The starting design was an antibody Fv set against a largely helical face of a DUF2789 domain-containing protein from Pseudomonadota.

Target sequence: MEPVDHDMCELFAQLGLPSEPDAVRDFIRRHRPLASGVQLHEASLWTPAQAALLRDALQQDSDWAGVVDRLNAALHP

Starting design: VH: EVKLVESGGGLVQPGGSLSLSCAASGFTFSNYWMTWVRQPPGKALEWLALIGRGESSETTEYSASVKGRFTISRDNSQSILYLQMNALRAEDSATYYCTRNLIFRGKYDYWGQGTTLTVSS VL: DIQMTQSPASLSVSVGETVTITCRATKNIFKNLAWYQQKQGRSPQLLVYAASNLADGVPSRFSGSGSGTQFSLRINSLQSEDFGNYYCQHQLFLQPTFGGGTKLEIK

In silico complex, binder last:
Amino acid sequence: MEPVDHDMCELFAQLGLPSEPDAVRDFIRRHRPLASGVQLHEASLWTPAQAALLRDALQQDSDWAGVVDRLNAALHP
Amino acid sequence: EVKLVESGGGLVQPGGSLSLSCAASGFTFSNYWMTWVRQPPGKALEWLALIGRGESSETTEYSASVKGRFTISRDNSQSILYLQMNALRAEDSATYYCTRNLIFRGKYDYWGQGTTLTVSS
Amino acid sequence: DIQMTQSPASLSVSVGETVTITCRATKNIFKNLAWYQQKQGRSPQLLVYAASNLADGVPSRFSGSGSGTQFSLRINSLQSEDFGNYYCQHQLFLQPTFGGGTKLEIK
């Protein structure tokens, strides 16, 4: 089992996605890689609300910005 | 001093329409998610709608009880939040509050005084 | 959708007592829980956010605790100004939900 950050599970819950560690890992495996040059929040897999949360997390809160950066890195291996 | 002031409440017949306003001052309005919450007389608080900040200002969410009838919008140049209410029902009678939403802290930190809507025949 | 169940619905207590109000979520909301106080005829005011952080100006006799699905608000040494309604709330996934409220009455 890949280690899953508790903050990553909480981010997935905030996005309205299944947030158990296995579900988070499976989501990342299923959707990577995003094309290089596509910003995380611009990816077509998000609803508009999810995209807005991801964009604003980077701009408003350093704790959430770190988690979002890690999700971006996981989706852009 | 952060201040939110709701206005536009009143008496409306069932099936009618009304628009509420919330004037914001003392902070950079366009940088905050905003929310409407209502409270029927003697009952619990009920979240109604939220609207995003900045580039997210077209992002809106609604409770099931008002979706399709109510529309949240904002004018960032004038620092005003709006709630357009259509197809009003008796159960929409309530005091309506606007509140500043610190969504990543999970809190509503400033509330207006409220404006009261009564829907009766 | 995540439902919030708040208990008790009402309490009648004396000044100086300690009270605990509880809030239960139907799904894991981590620590995404806030508590609000609403005095008669007034707007709600934030007491606690992120389960346990006191908002500015809130007396230290208030405390919040819990995570996951079970949360509590504790008021030590109740004061006469503490009566009113108390609401828990989360806003996970942009779908905020309030609890049904607890009416705190002073004997």

All structures and outcomes here were computed predictions, not laboratory measurements. Residues are numbered sequentially along each chain, not by an antibody scheme.

Heavy-chain W33, R53 and S56 converged on target D56 with hydrogen bonds and a salt bridge, while heavy-chain F104 in CDR-H3 lay against a patch including target L53, A57 and W64. Light-chain F30 covered target C9, E10 and A13, and light-chain L92, F93 and L94 in CDR-L3 spanned target A13 to G16, A49 and L53. This design was the first baseline, and each trial mutated the best design so far.

Trial 1 combined heavy-chain R53N with light-chain F93S and L94M, and scored below the baseline. Asparagine hydrogen-bonded to target D56 but could not replace the salt bridge, and serine gave up the ring's packing on target Q14, L15 and G16. Methionine kept leucine's partners, making the other two mutations the likelier causes.

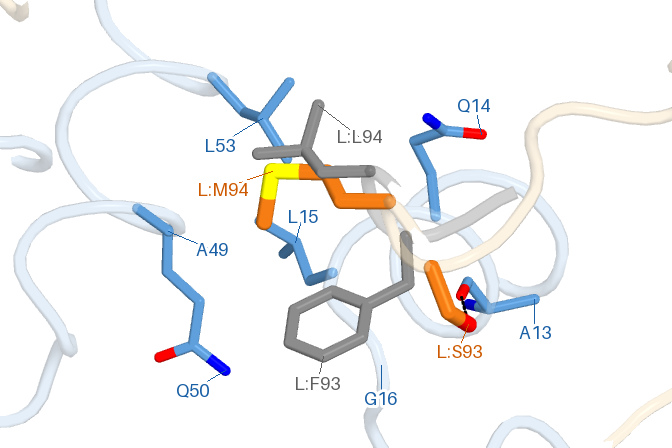
Light-chain F93S and L94M near target Q14, L15, A49 and L53, with old side chains gray, new ones orange and target residues blue. These views use one predicted model apiece and draw its polar contacts as dashes; only those that persist from model to model count as bonds in the text.

In trial 2, heavy-chain S56G with light-chain F30A and L94A scored far below the baseline. The mutations removed a hydroxyl that bonded to target D56 and two large nonpolar side chains. No reliable pose emerged, possibly because too little packing surface remained.

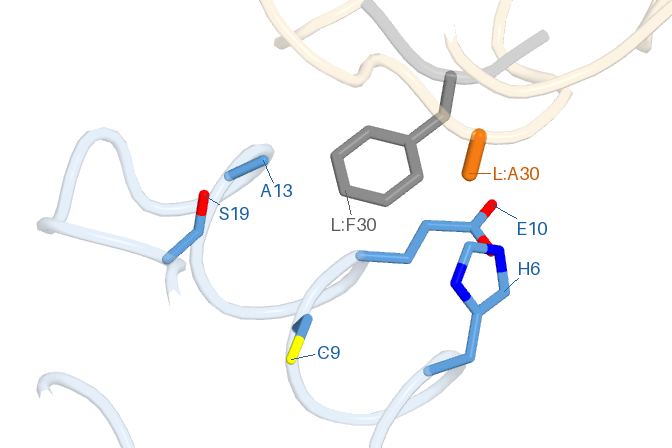
Light-chain F30A beside target C9, E10 and A13.

Trial 3 introduced heavy-chain F104L and R105Y with light-chain Q91N, and scored above the baseline. Leucine touched fewer target residues, D56 and W64, but added a backbone hydrogen bond to the latter. The other two positions only grazed the target before and after, so the contacts did not clearly explain the gain. All three mutations were carried forward.

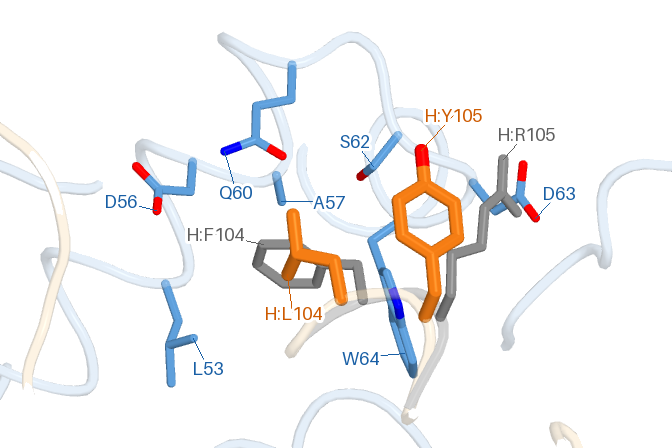
Heavy-chain F104L and R105Y near target D56, S62 and W64.

Heavy-chain L104Y and Y105F, in trial 4, scored far below the new baseline. The incoming tyrosine hydrogen-bonded to the backbone of target L53, but the bond to target W64 disappeared, and heavy-chain W33 and I103 lost their packing on target L53. Position 105 stayed peripheral, suggesting that accommodating the hydroxyl at 104 disturbed its neighbors.

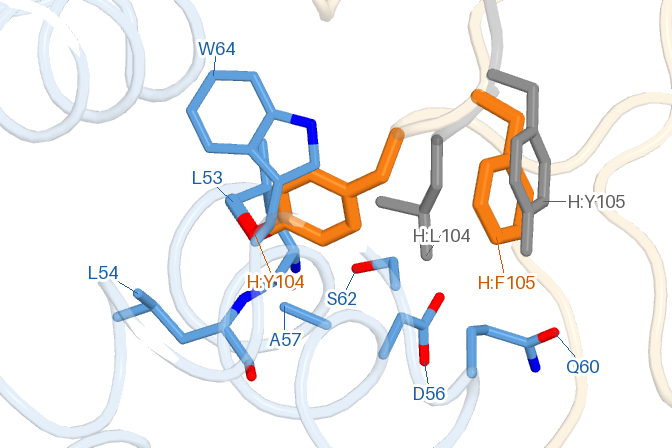
Heavy-chain L104Y and Y105F near target L53, S62 and W64.

Trial 5 paired heavy-chain Y105G with light-chain N32S and scored far below the baseline. Serine preserved the hydrogen bonds to target E10 and Q14, and the tyrosine had hardly touched the target, so direct contacts explained little. Glycine may have loosened CDR-H3, where heavy-chain L104 came away from target D56.

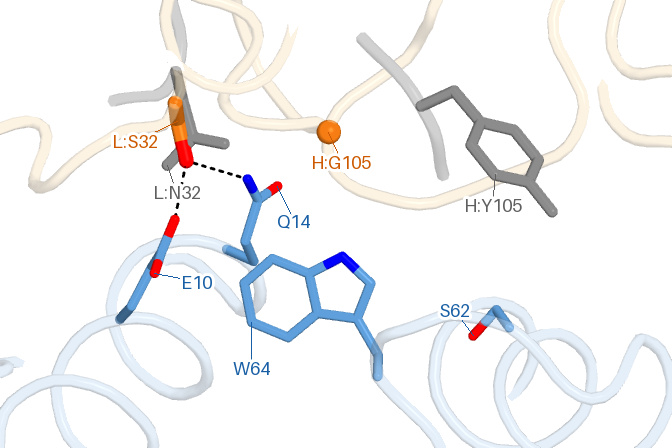
Light-chain N32S and heavy-chain Y105G with target E10, Q14, S62 and W64.

With light-chain F30M, L92R and L94P, trial 6 scored far below the baseline. The replaced residues had rested on target C9, E10, Q14, L15 and L53, and the variant could not be placed with confidence. The lost ring, the added charge or proline's constraint on CDR-L3 could each have contributed.

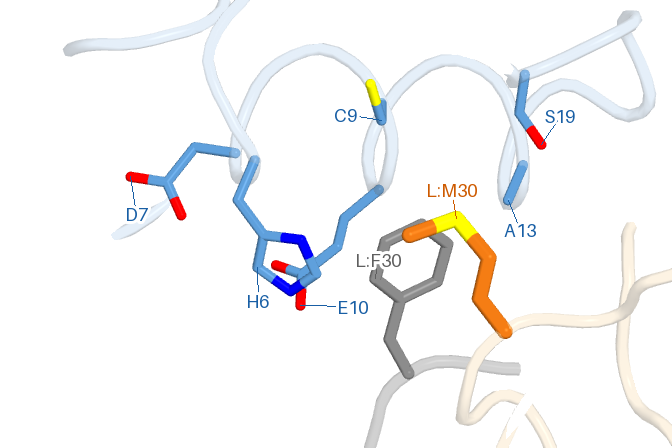
Light-chain F30M beside target C9, E10 and A13.

Trial 7, heavy-chain W33M with light-chain F93L and L94F, scored far below the baseline. Methionine made no lasting contact where tryptophan had covered target A52 and L53 and donated a hydrogen bond to target D56. Light-chain L93 retained only target L53. Light-chain F94 reached more residues than leucine had, apparently without offsetting these losses.

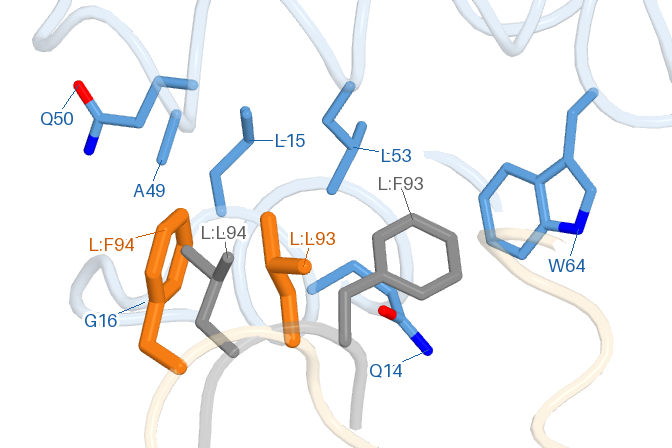
Light-chain L94F and F93L near target Q14, L15, A49 and L53.

In trial 8, heavy-chain S56T and I103Y with light-chain N53D scored below the baseline. Threonine traded a hydrogen bond to target R55 for packing on target A52, and light-chain position 53 stayed out of contact. Tyrosine bonded to the target backbone at L53 and A57, but adjacent heavy-chain L104 lost its bond to target W64, perhaps displaced by the larger ring.

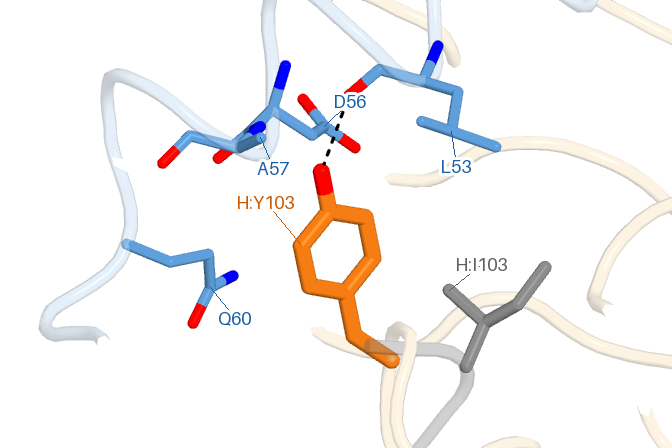
Heavy-chain I103Y beside target L53, D56, A57 and Q60.

Trial 9 made heavy-chain L104F and light-chain F93M, and scored above the baseline. The restored phenylalanine spread across target L53, D56, A57, S62 and W64 while keeping the backbone bond to W64. Methionine preserved its predecessor's contacts with target Q14, L53 and W64. Broader packing at 104 plausibly helped, although neither mutation was tested alone. Both entered the baseline.

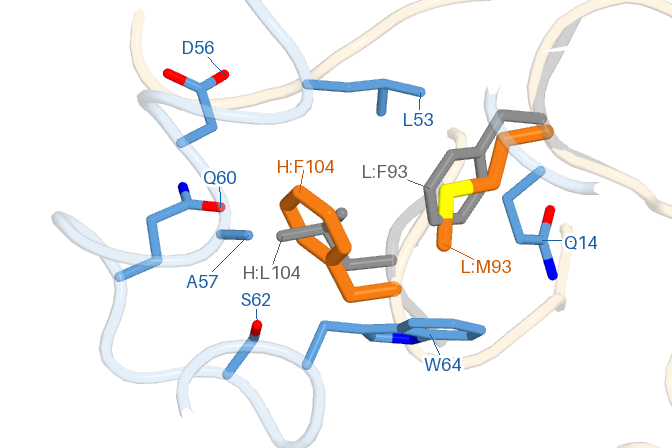
Heavy-chain L104F and light-chain F93M near target Q14, L53, A57 and W64.

Heavy-chain N31I, R53L and F104I, in trial 10, scored far below this baseline. Position 31 gained a backbone hydrogen bond to target Q60, but leucine forfeited the salt bridge to target D56, and isoleucine at 104 reached only target A57 and W64. The pose shifted, consistent with two anchors being disturbed together.

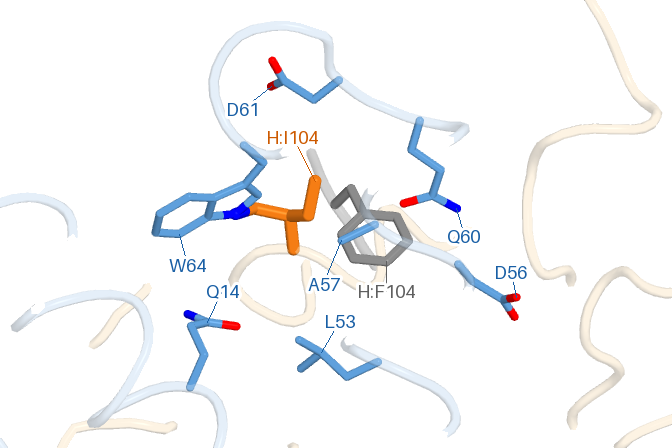
Heavy-chain F104I beside target L53, D56, A57 and W64.

Trial 11 combined heavy-chain R53Q and F104E with light-chain L92I, scoring far below the baseline. Glutamine offered hydrogen bonds but no positive charge for target D56, while glutamate covered less of the largely nonpolar patch, where a charge was probably costly. Isoleucine added contact with target Q14, but light-chain M93 lost its hold on that residue.

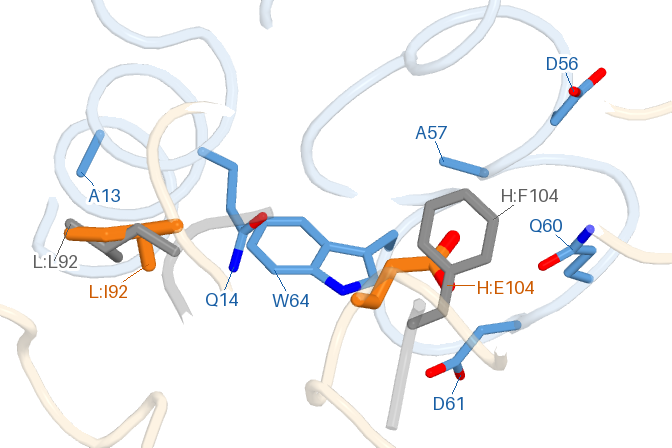
Heavy-chain F104E and light-chain L92I with target A13, Q14, A57 and W64.

In trial 12, heavy-chain R53N with light-chain N32R scored far below the baseline. Asparagine was left with a hydrogen bond to target D56. The new arginine formed a salt bridge with target E10 but dropped the bond to target Q14, and light-chain M93 no longer packed against target Q14, L53 or W64.

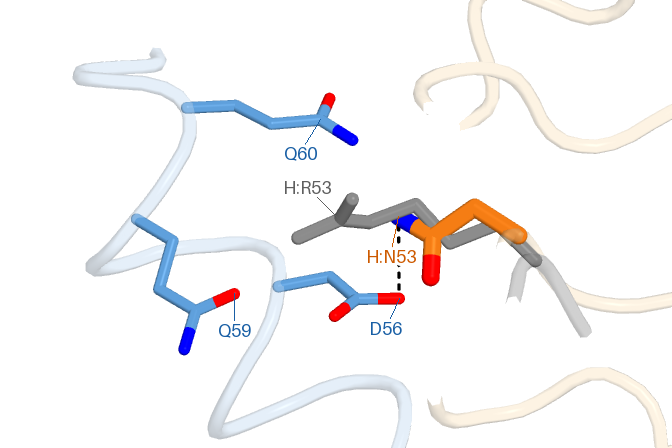
Heavy-chain R53N beside target D56, Q59 and Q60.

Trial 13 carried heavy-chain F104D with light-chain F30L and L94F, and scored far below the baseline. The pose moved, and aspartate sat away from the nonpolar patch, near target D63, where like charges presumably repelled. Light-chain positions 30 and 94 lost touch with target A13 and Q50, respectively.

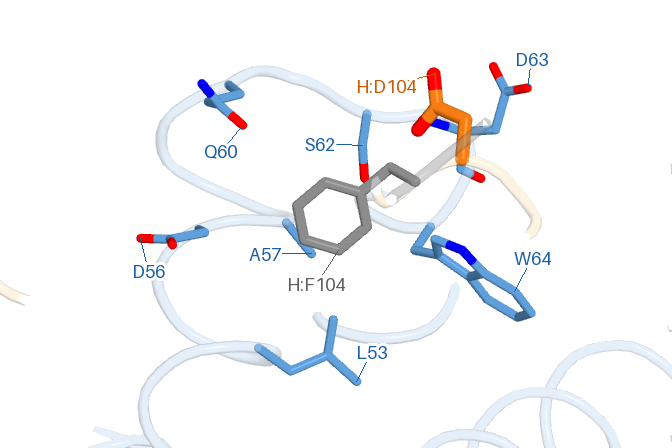
Heavy-chain F104D near target S62, D63 and W64.

Heavy-chain R53N with light-chain N32S, in trial 14, scored below the baseline. The salt bridge to target D56 was again lost, and serine bonded to target Q14 but not E10. This design differed from that of trial 12 only at light-chain position 32, so its smaller drop suggested that serine fitted there better than bulky arginine.

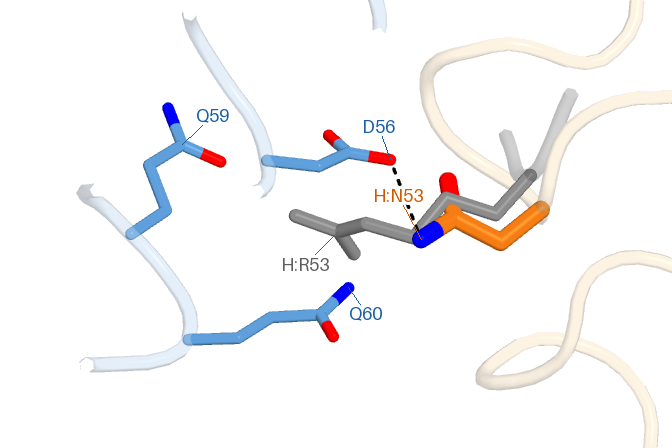
Heavy-chain R53N with target D56, Q59 and Q60.

Trial 15, heavy-chain F104Y with light-chain L92M and L94F, scored far below the baseline. Tyrosine added hydrogen bonds to the target backbone, and methionine picked up target Q14. However, light-chain position 94 lost target L53, as did heavy-chain W33. The latter loss echoed trial 4, hinting that the hydroxyl's bonds came at the expense of nearby packing.

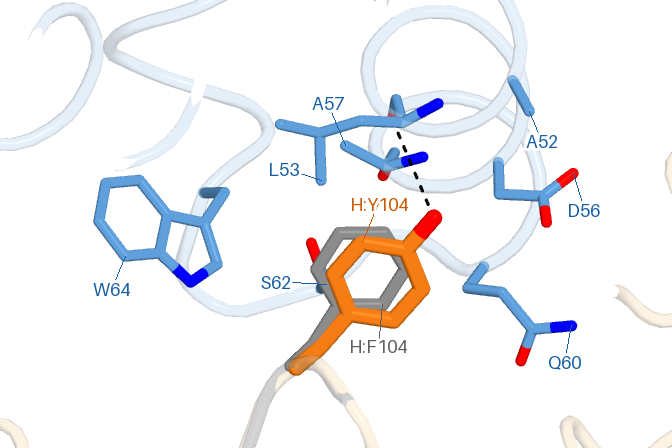
Heavy-chain F104Y beside target L53, D56, A57 and W64.

In trial 16, light-chain N32K and L94I scored far below the baseline. Lysine paired with target E10 and touched target W64, but gave up the bond to target Q14. Isoleucine kept only target A49, losing L15, Q50 and L53, possibly because it branches closer to the backbone than leucine.

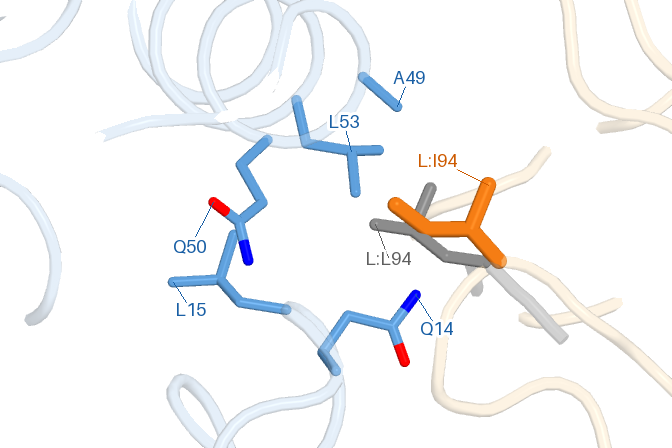
Light-chain L94I near target L15, A49, Q50 and L53.

The best design was that of trial 9, which scored far above the start and had a confidently predicted interface. It carried heavy-chain R105Y and light-chain Q91N and F93M, with heavy-chain position 104 returned to phenylalanine.

Final design: VH: EVKLVESGGGLVQPGGSLSLSCAASGFTFSNYWMTWVRQPPGKALEWLALIGRGESSETTEYSASVKGRFTISRDNSQSILYLQMNALRAEDSATYYCTRNLIFYGKYDYWGQGTTLTVSS VL: DIQMTQSPASLSVSVGETVTITCRATKNIFKNLAWYQQKQGRSPQLLVYAASNLADGVPSRFSGSGSGTQFSLRINSLQSEDFGNYYCQHNLMLQPTFGGGTKLEIK

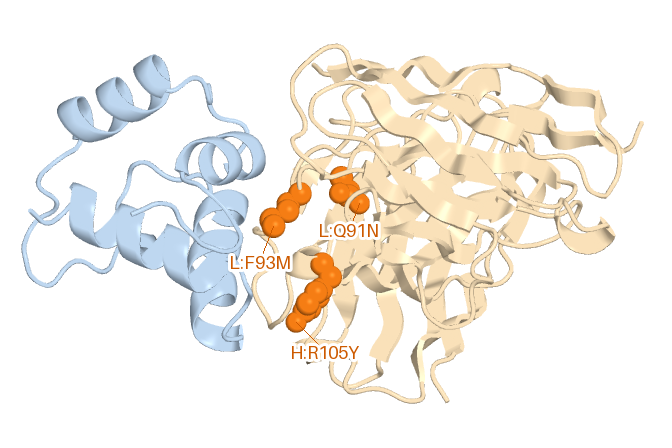
The whole final complex, with the target pale blue, the binder pale orange and side chains that differ from the start as orange spheres.

Overall, the predictions favored nonpolar cover over target L53 and W64, flanked by polar partners for target D56 and Q14. On the heavy chain, this meant tryptophan at 33 and positively charged arginine at 53 to engage target D56, and phenylalanine at 104, where leucine also appeared tolerable. On the light chain, it meant phenylalanine at 30, compact asparagine at 32 to bridge target E10 and Q14, methionine or phenylalanine at 93, and leucine at 94.

The predictions disfavored designs with a neutral residue at heavy-chain 53, an acid, tyrosine or isoleucine at heavy-chain 104, a long basic side chain at light-chain 32, or any tested replacement of light-chain L94. Because mutations came in groups, these preferences remained inferences. Added hydrogen bonds or salt bridges seldom compensated in the predictions when the surrounding packing was lost.